# Mutating an antibody Fv against a bacterial DUF6429 protein

Target, a bacterial DUF6429 domain-containing protein: MNEIEELTMLLLYLTAWDEEGYFYDENDNLSKGAIKHSWKGYSFDALNSLTDKGYLYYSKNKSKSVSITKEGEELAKHLIEKYLKSENQQ

Starting Fv: VH: QVQLVQSGAEVKKPGASVKVSCKASGYTFDERRMHWVRQAPGQGLEWIGEFNIQNLSINYNEKFKSKATMTVDTSTNTAYMELSSLRSEDTAVYYCASPNRYYSPQSLAYWGQGTLVTVSS VL: DIQMTQSPSSLSASVGDRVTITCSASSSIYFTYWYQQKPGKAPKLLIYDTSKLVSGVPSRFSGSGSGTDYTFTISSLQPEDIATYYCQQYSDSRWTFGQGTKVEIK

The predicted pose of the binder on its target:
Amino acid sequence: MNEIEELTMLLLYLTAWDEEGYFYDENDNLSKGAIKHSWKGYSFDALNSLTDKGYLYYSKNKSKSVSITKEGEELAKHLIEKYLKSENQQ
Amino acid sequence: QVQLVQSGAEVKKPGASVKVSCKASGYTFDERRMHWVRQAPGQGLEWIGEFNIQNLSINYNEKFKSKATMTVDTSTNTAYMELSSLRSEDTAVYYCASPNRYYSPQSLAYWGQGTLVTVSS
Amino acid sequence: DIQMTQSPSSLSASVGDRVTITCSASSSIYFTYWYQQKPGKAPKLLIYDTSKLVSGVPSRFSGSGSGTDYTFTISSLQPEDIATYYCQQYSDSRWTFGQGTKVEIK
Repeated sequence: MNEIEELTMLLLYLTAWDEEGYFYDENDNLSKGAIKHSWKGYSFDALNSLTDKGYLYYSKNKSKSVSITKEGEELAKHLIEKYLKSENQQ
Repeated sequence: QVQLVQSGAEVKKPGASVKVSCKASGYTFDERRMHWVRQAPGQGLEWIGEFNIQNLSINYNEKFKSKATMTVDTSTNTAYMELSSLRSEDTAVYYCASPNRYYSPQSLAYWGQGTLVTVSS
Repeated sequence: DIQMTQSPSSLSASVGDRVTITCSASSSIYFTYWYQQKPGKAPKLLIYDTSKLVSGVPSRFSGSGSGTDYTFTISSLQPEDIATYYCQQYSDSRWTFGQGTKVEIK
């Protein structure tokens, strides 16, 4: 991924909020739990790329936000280490 | 229970074609991705491509773009891979495989039993 | 394309031994995935996101690493662990497996 896509994923995660929602568990059953959401305030190309890669998905009930997948959350944690922890030296 | 059940072994002559099927059950086929992976005898795993069934887009490994054609039939929950212009080096076990949405979309949790395609003169 | 170089290509160890397999990527990746393949069977996903165990996988299996260097470990080799093990990565819409490591009991 390019830096714009990485930084977009990071911003989505940092501005996300939890809502109760439904997701498919490992047996393809609907499960209830906290689902991270963020606003679609970023480039269409970046959002589509992150969605195609499996880091985001579109909630059918919400036209202005995207949901963050479990894999998207794991990527965002990696990106925190990459972008936020390295500049604390000044 | 998710199952991927593949068609039986095939023996073909060089220059022929073969179509391998992979019937899925126990999950929402039309919201998923189906991958194909091959393994020549005594060799490692080699990714052929993925079919995004939700949006009908296909991503081939460049090595296989002129060899493999992937299709799906959502009415029967079946994925297909056709191999054309077969050569002896195409002898391999061909697997269909699919991600589990919980573990990671970038890993393959479900696998078919494999289909042996033998190409011999 | 990112290449995954697995080492060793084969090994032989005793029951109870600690077994370590390495996987090196040709450039930095986010995660690795590890598969077990027993003779005559399809591969089985053991580890996702570098270090997370699939449900039901014994705790003697583990994974670690970052950047280009990744490690798969069996803390105490058991007879049923005879298999070939593969690492795998995803980057730039490309799926790449390592060459495999054959593990045998001596």

The site is largely acidic. One side is the stretch from Phe23 to Asp28, and the middle runs from Thr51 to Tyr57. On the other side, a helix presents Lys70, Glu71, Glu74, Leu75 and His78, with Glu6 nearby.

Antibody residues carry H: for the heavy chain or L: for the light chain, and target residues have no prefix. Numbering is sequential along each chain. Each mutant is built on and compared with the baseline, the best design so far. All structures and binding effects here are predicted by computation, and none is an experimental result.

## CDR-H3 and CDR-L1 across the site

Mutant 1 combines H:Arg101Ile and H:Gln106Trp. H:Arg101 rests against Tyr24, while H:Gln106 lies against Tyr55 and hydrogen-bonds to it and to the Lys53 backbone. The pair is predicted to be very harmful. No reliable bound arrangement emerges. A bulky indole may not fit the glutamine's polar niche, but either mutation could be responsible.

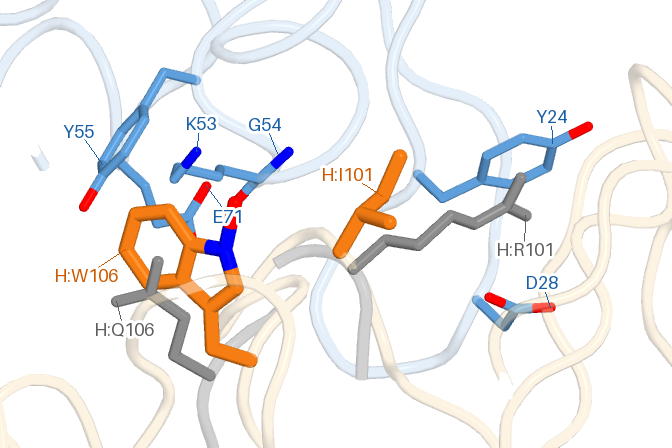
H:Gln106Trp and H:Arg101Ile near Tyr24, Lys53 and Tyr55, with old side chains gray, new ones orange and target residues blue. Only one of the repeated predictions is pictured each time, with dashes for its possible hydrogen bonds; the discussion ignores those that don't recur across predictions.

Mutant 2 carries H:Gly26Ser and L:Tyr30Phe. The glycine only grazes Asp28, whereas the CDR-L1 tyrosine hydrogen-bonds to Glu6 and lies on Leu75 and His78. The predicted effect is strongly harmful, and the Fv cannot be placed with confidence. Losing the hydroxyl that reaches Glu6 is a plausible cause, as is losing glycine's backbone freedom.

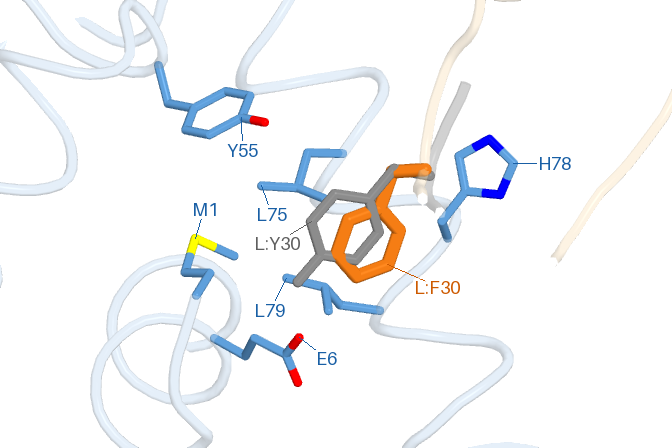
L:Tyr30Phe beside Glu6, Leu75 and His78.

Mutant 3 is H:Gln106Arg alone, replacing the amide that links Lys53 and Tyr55. It is predicted to be very harmful. The complex is too uncertain to show new contacts, but this spot probably suits a neutral amide better than a longer, charged side chain.

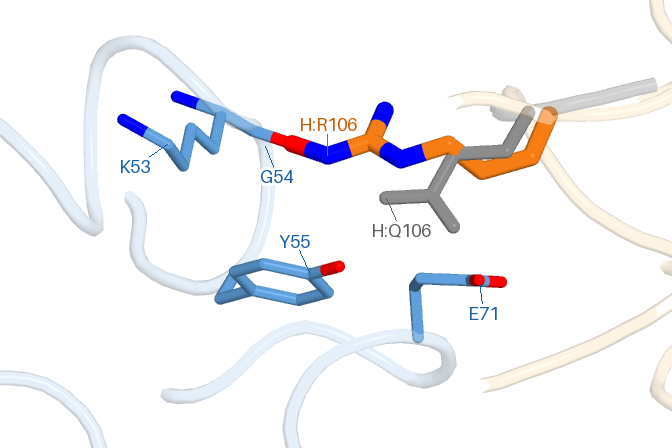
H:Gln106Arg among Lys53, Gly54, Tyr55 and Glu71.

In mutant 4, L:Phe31Lys replaces a ring lying across Glu71, Glu74 and Leu75. The change is predicted to be severely harmful, leaving no dependable binding geometry. Despite the neighbouring acids, this patch seems to need a flat, nonpolar cover more than a positive charge.

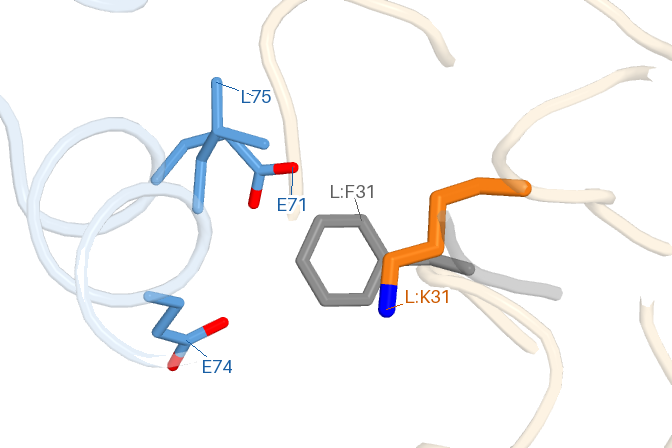
L:Phe31Lys facing Glu71, Glu74 and Leu75.

Mutant 5 pairs L:Tyr30Met with L:Asp92Gly. The tyrosine meets Glu6, Leu75 and His78, and the aspartate just brushes Met1. Together the mutations are predicted to be very harmful. Methionine keeps Leu75 and His78 but loses the Glu6 hydrogen bond, and glycine makes no lasting contact. Packing is also lost between H:Gln106 and Tyr55 and between L:Phe31 and Leu75, although contacts appear elsewhere. Both replacements of L:Tyr30 lack its hydroxyl, which suggests a role for that group without isolating it.

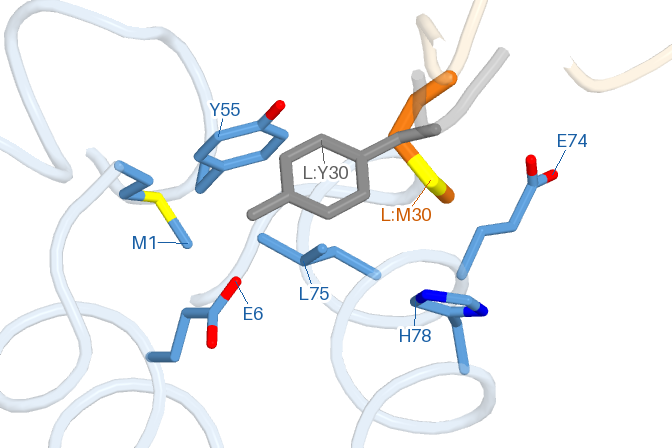
L:Tyr30Met with Glu6, Leu75 and His78.

Mutant 6 introduces H:Tyr110Leu, at a position with no stable target contact, and L:Phe31Trp, at the ring covering Glu71, Glu74 and Leu75. This combination is predicted to be highly harmful. No trustworthy complex results. Tryptophan may be too large for the helix surface, or H:Tyr110 may support the base of CDR-H3.

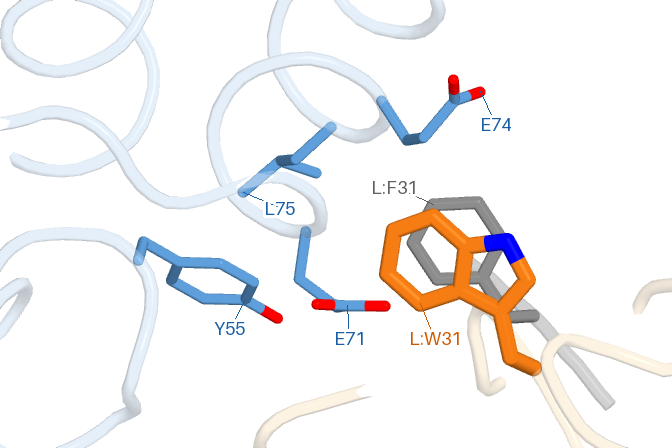
L:Phe31Trp near Tyr55, Glu71, Glu74 and Leu75.

## Around Lys53 and Gly54

Mutant 7 contains H:Pro105Asn and H:Tyr110Asp. The proline sits against Gly54 and Glu71, and the tyrosine has no regular partner on the target. The pair is predicted to be very harmful, and its placement is unresolved. The loop may lose its shape, or the added acid may be unwelcome near this acidic surface.

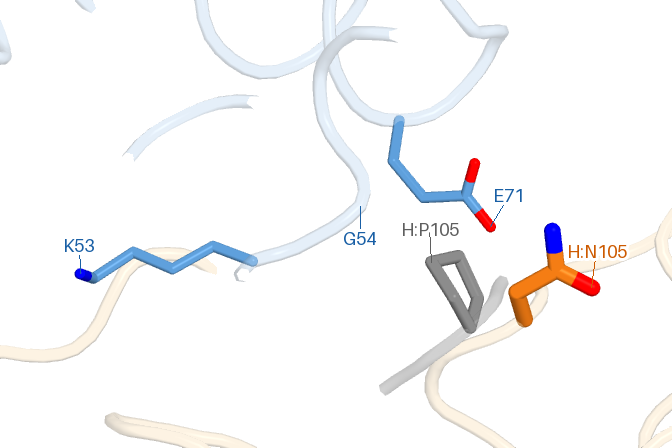
H:Pro105Asn beside Lys53, Gly54 and Glu71.

Mutant 8, L:Tyr90Ile, removes a CDR-L3 ring that leans on Lys53. It is predicted to be harmless, with about the same result as the baseline, and is not kept. Isoleucine loses touch with the target, and H:Ser104 loses its hydrogen bond to Glu71, while H:Arg33 and H:Asn100 gain bonds to the Thr51 and Asp25 backbones. The Lys53 packing appears dispensable, perhaps because such shifts compensate.

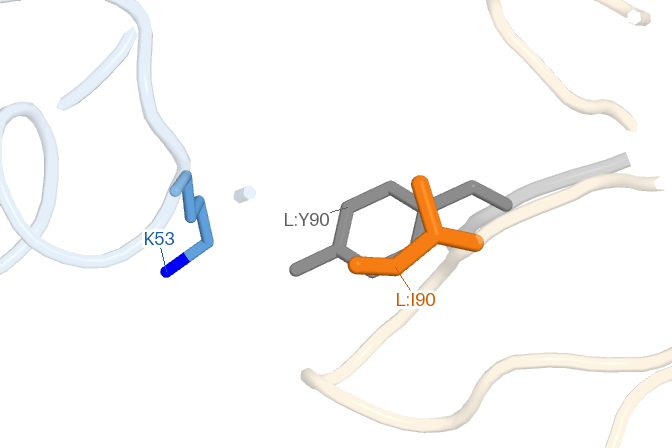
L:Tyr90Ile next to Lys53.

Mutant 9 joins H:Gln106Tyr, at the partner of Lys53 and Tyr55, with H:Leu108Val, at a residue without sustained target contact. The prediction is strongly harmful. There is no reliable complex to inspect. A large ring may be unable to reproduce the glutamine's hydrogen bonds, though the valine could also disturb the loop.

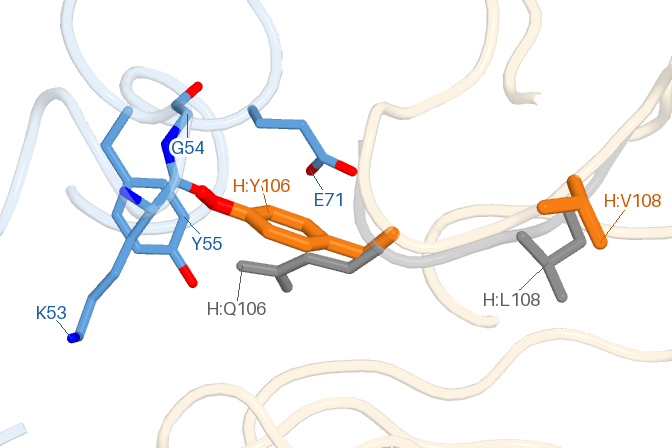
H:Gln106Tyr and H:Leu108Val with Lys53, Tyr55 and Glu71.

Mutant 10 makes H:Arg101Phe and H:Pro105Glu. The arginine lies on Tyr24, and the proline on Gly54 and Glu71. The pair is predicted to be helpful and becomes the baseline. Phenylalanine keeps Tyr24, and glutamate keeps Gly54. H:Gln106 now reaches Glu71, and H:Val2 and H:Tyr110 engage Asp28, although H:Arg33 loses its salt bridge to Asp52. Aromatic packing or a loop freed from proline could explain the gain, but the two cannot be separated.

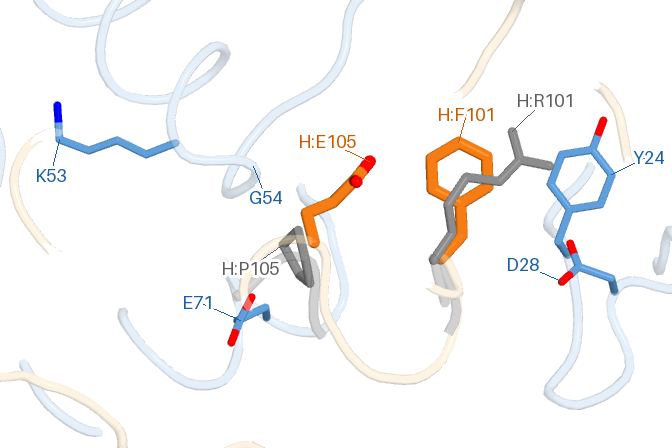
H:Pro105Glu and H:Arg101Phe near Tyr24, Gly54 and Glu71.

## CDR-H3 between the Tyr24 stretch and the Glu71 helix

Mutant 11 adds H:Tyr102Lys and H:Tyr110Trp. In this baseline, H:Tyr102 touches Asp25, Glu26 and Lys70, while H:Tyr110 rests on Asp28 and hydrogen-bonds to it. These mutations are predicted to be very harmful, with no convincing bound structure. Lysine gives up a broad ring and tryptophan lacks tyrosine's hydroxyl, so either loss might matter.

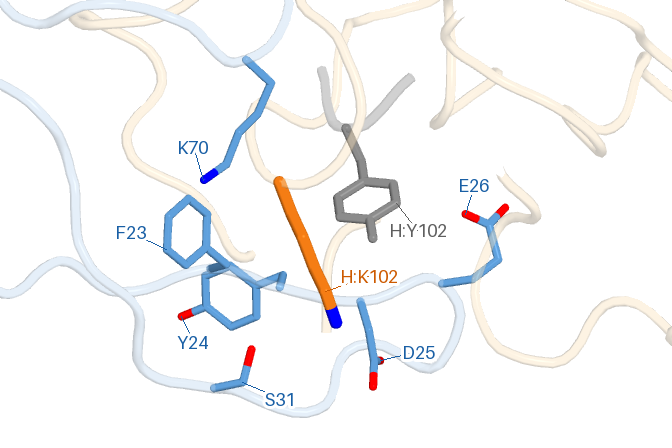
H:Tyr102Lys among Phe23, Asp25, Glu26 and Lys70.

Mutant 12 changes only the glutamate against Gly54, through H:Glu105Val. Valine is predicted to be helpful and enters the baseline. It holds the Gly54 contact, and H:Arg32 gains packing against Tyr24. A compact nonpolar group probably suits the exposed glycine backbone, and it also removes a negative charge from the vicinity of Glu71.

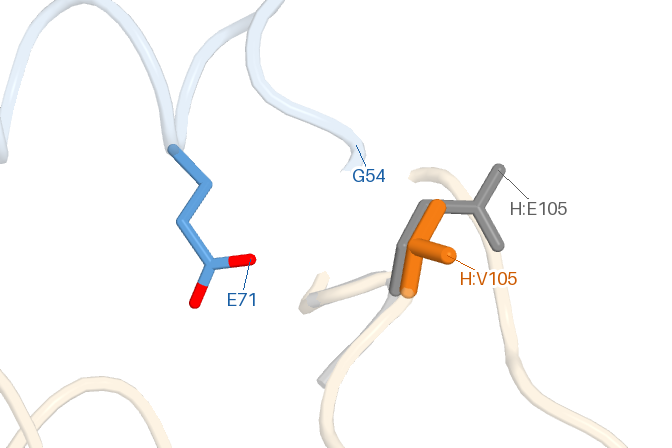
H:Glu105Val beside Gly54 and Glu71.

Mutant 13 combines H:Phe101Arg with H:Gln106Arg. The phenylalanine now only skims Tyr24, while the glutamine contacts Lys53, Tyr55 and Glu71. The double change is predicted to be strongly harmful. H:Arg101 meets Tyr24 and forms a salt bridge with Asp28, and H:Arg106 retains the hydrogen bonds but not the Glu71 packing. H:Val2 and H:Tyr27 lose Asp28, and H:Thr28 loses Tyr24. Given mutant 3, H:Arg106 is the likelier cause, however reasonable its contacts look.

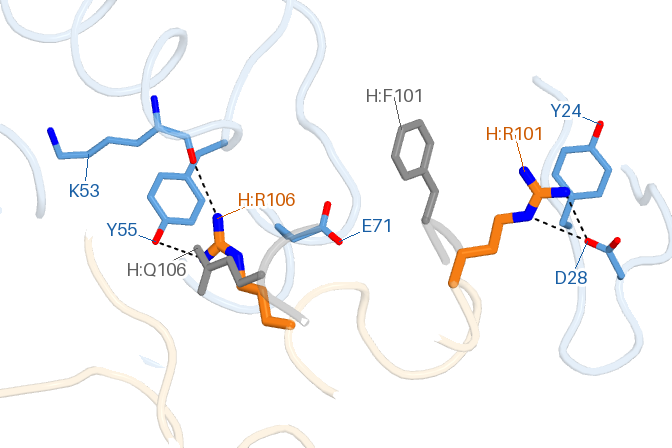
H:Gln106Arg and H:Phe101Arg with Tyr24, Asp28, Lys53 and Tyr55.

Mutant 14 carries H:Tyr27Phe and H:Asn100Gly. The tyrosine sits against Asp28, and the asparagine hydrogen-bonds to the Glu26 backbone. The predicted effect is harmful. Phenylalanine scarcely reaches Asp28, and glycine has no persistent contact. H:Thr28, H:Glu31 and H:Arg32 all lose contacts with Tyr24, although new ones form at Asp52, Tyr57 and Ile68. A looser hold on the Tyr24 stretch may outweigh those gains.

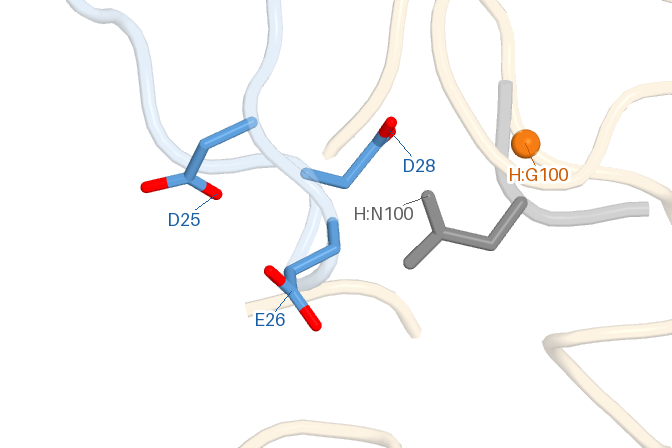
H:Asn100Gly near Asp25, Glu26 and Asp28.

Mutant 15 brings H:Asn100Trp and L:Tyr33Arg. The old residues hydrogen-bond to the Glu26 backbone and to Glu71, respectively. The combination is predicted to be helpful, and both mutations join the baseline. Tryptophan preserves the backbone bond and also lies against Glu26, while arginine forms a salt bridge with Glu71. H:Phe101 and H:Tyr102 reach Tyr57, and H:Tyr102 trades Asp25 for Ile35. Added packing and charge pairing are both plausible contributors, but neither mutation is tested alone.

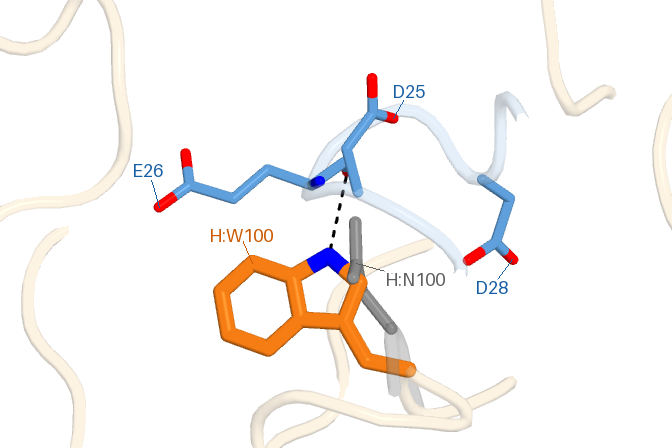
H:Asn100Trp near Asp25, Glu26 and Asp28.

Mutant 16 pairs H:Phe101Arg with H:Gln106His. The phenylalanine spans Tyr24 and Tyr57, and the glutamine contacts Lys53, Tyr55 and Glu71. This is predicted to be harmful. Arginine keeps only Tyr24. Histidine retains the Lys53 bond and adds hydrogen bonding to Glu71, but loses the bond to Tyr55, while H:Ser104 and L:Phe31 stop packing against Glu71. The new polar contacts apparently fail to repay these losses.

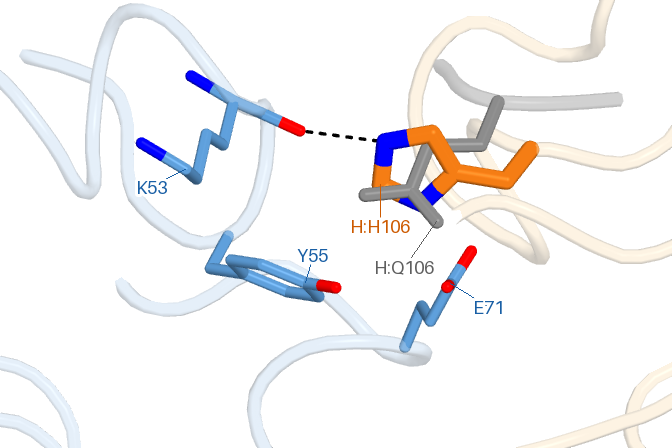
H:Gln106His among Lys53, Tyr55 and Glu71.

## The whole interface

The best design is mutant 15, which differs from the start by H:Asn100Trp, H:Arg101Phe, H:Pro105Val and L:Tyr33Arg. Together these are predicted to be very helpful, and the interface is modelled with confidence.

Final Fv: VH: QVQLVQSGAEVKKPGASVKVSCKASGYTFDERRMHWVRQAPGQGLEWIGEFNIQNLSINYNEKFKSKATMTVDTSTNTAYMELSSLRSEDTAVYYCASPWFYYSVQSLAYWGQGTLVTVSS VL: DIQMTQSPSSLSASVGDRVTITCSASSSIYFTRWYQQKPGKAPKLLIYDTSKLVSGVPSRFSGSGSGTDYTFTISSLQPEDIATYYCQQYSDSRWTFGQGTKVEIK

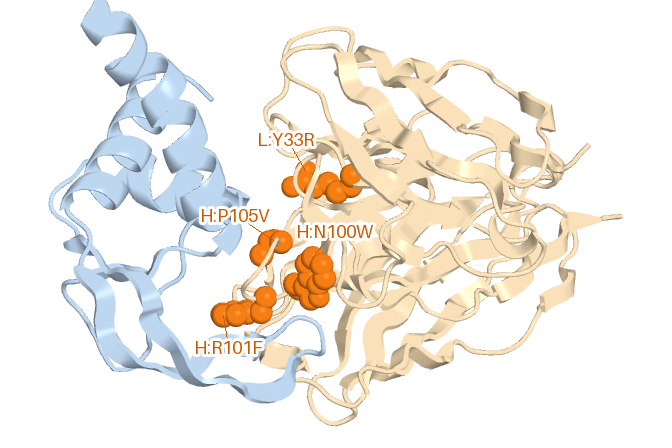
The final complex, with the target pale blue, the Fv pale orange and side chains that differ from the start as orange spheres.

The predictions favor an aromatic CDR-H3, with H:Trp100 on Glu26, H:Phe101 on Tyr24 and Tyr57, and H:Tyr102 and H:Tyr103 against Phe23 and Lys70. The backbones of these tyrosines also hydrogen-bond to those of Lys70 and Glu71. Over Gly54, compact nonpolar H:Val105 is preferred to glutamate. Beside it, the neutral amide of H:Gln106 links Lys53 and Tyr55. Every mutant replacing it fares worse, though only arginine is tested alone.

Along the helix, the predictions favor L:Tyr30, with its hydroxyl toward Glu6, and the ring of L:Phe31. Positive residues fit where they pair with particular acids: L:Arg33 with Glu71, L:Lys52 with Glu74 and H:Arg32 with Asp28. L:Tyr90 appears more tolerant of change.

The predictions argue against adding positive charge simply because the target is acidic, most clearly in place of L:Phe31 or H:Gln106. With less certainty, since the mutations come in pairs, they also disfavor bulkier rings at those positions, glycine in place of H:Trp100, and replacing H:Tyr102 or H:Tyr110.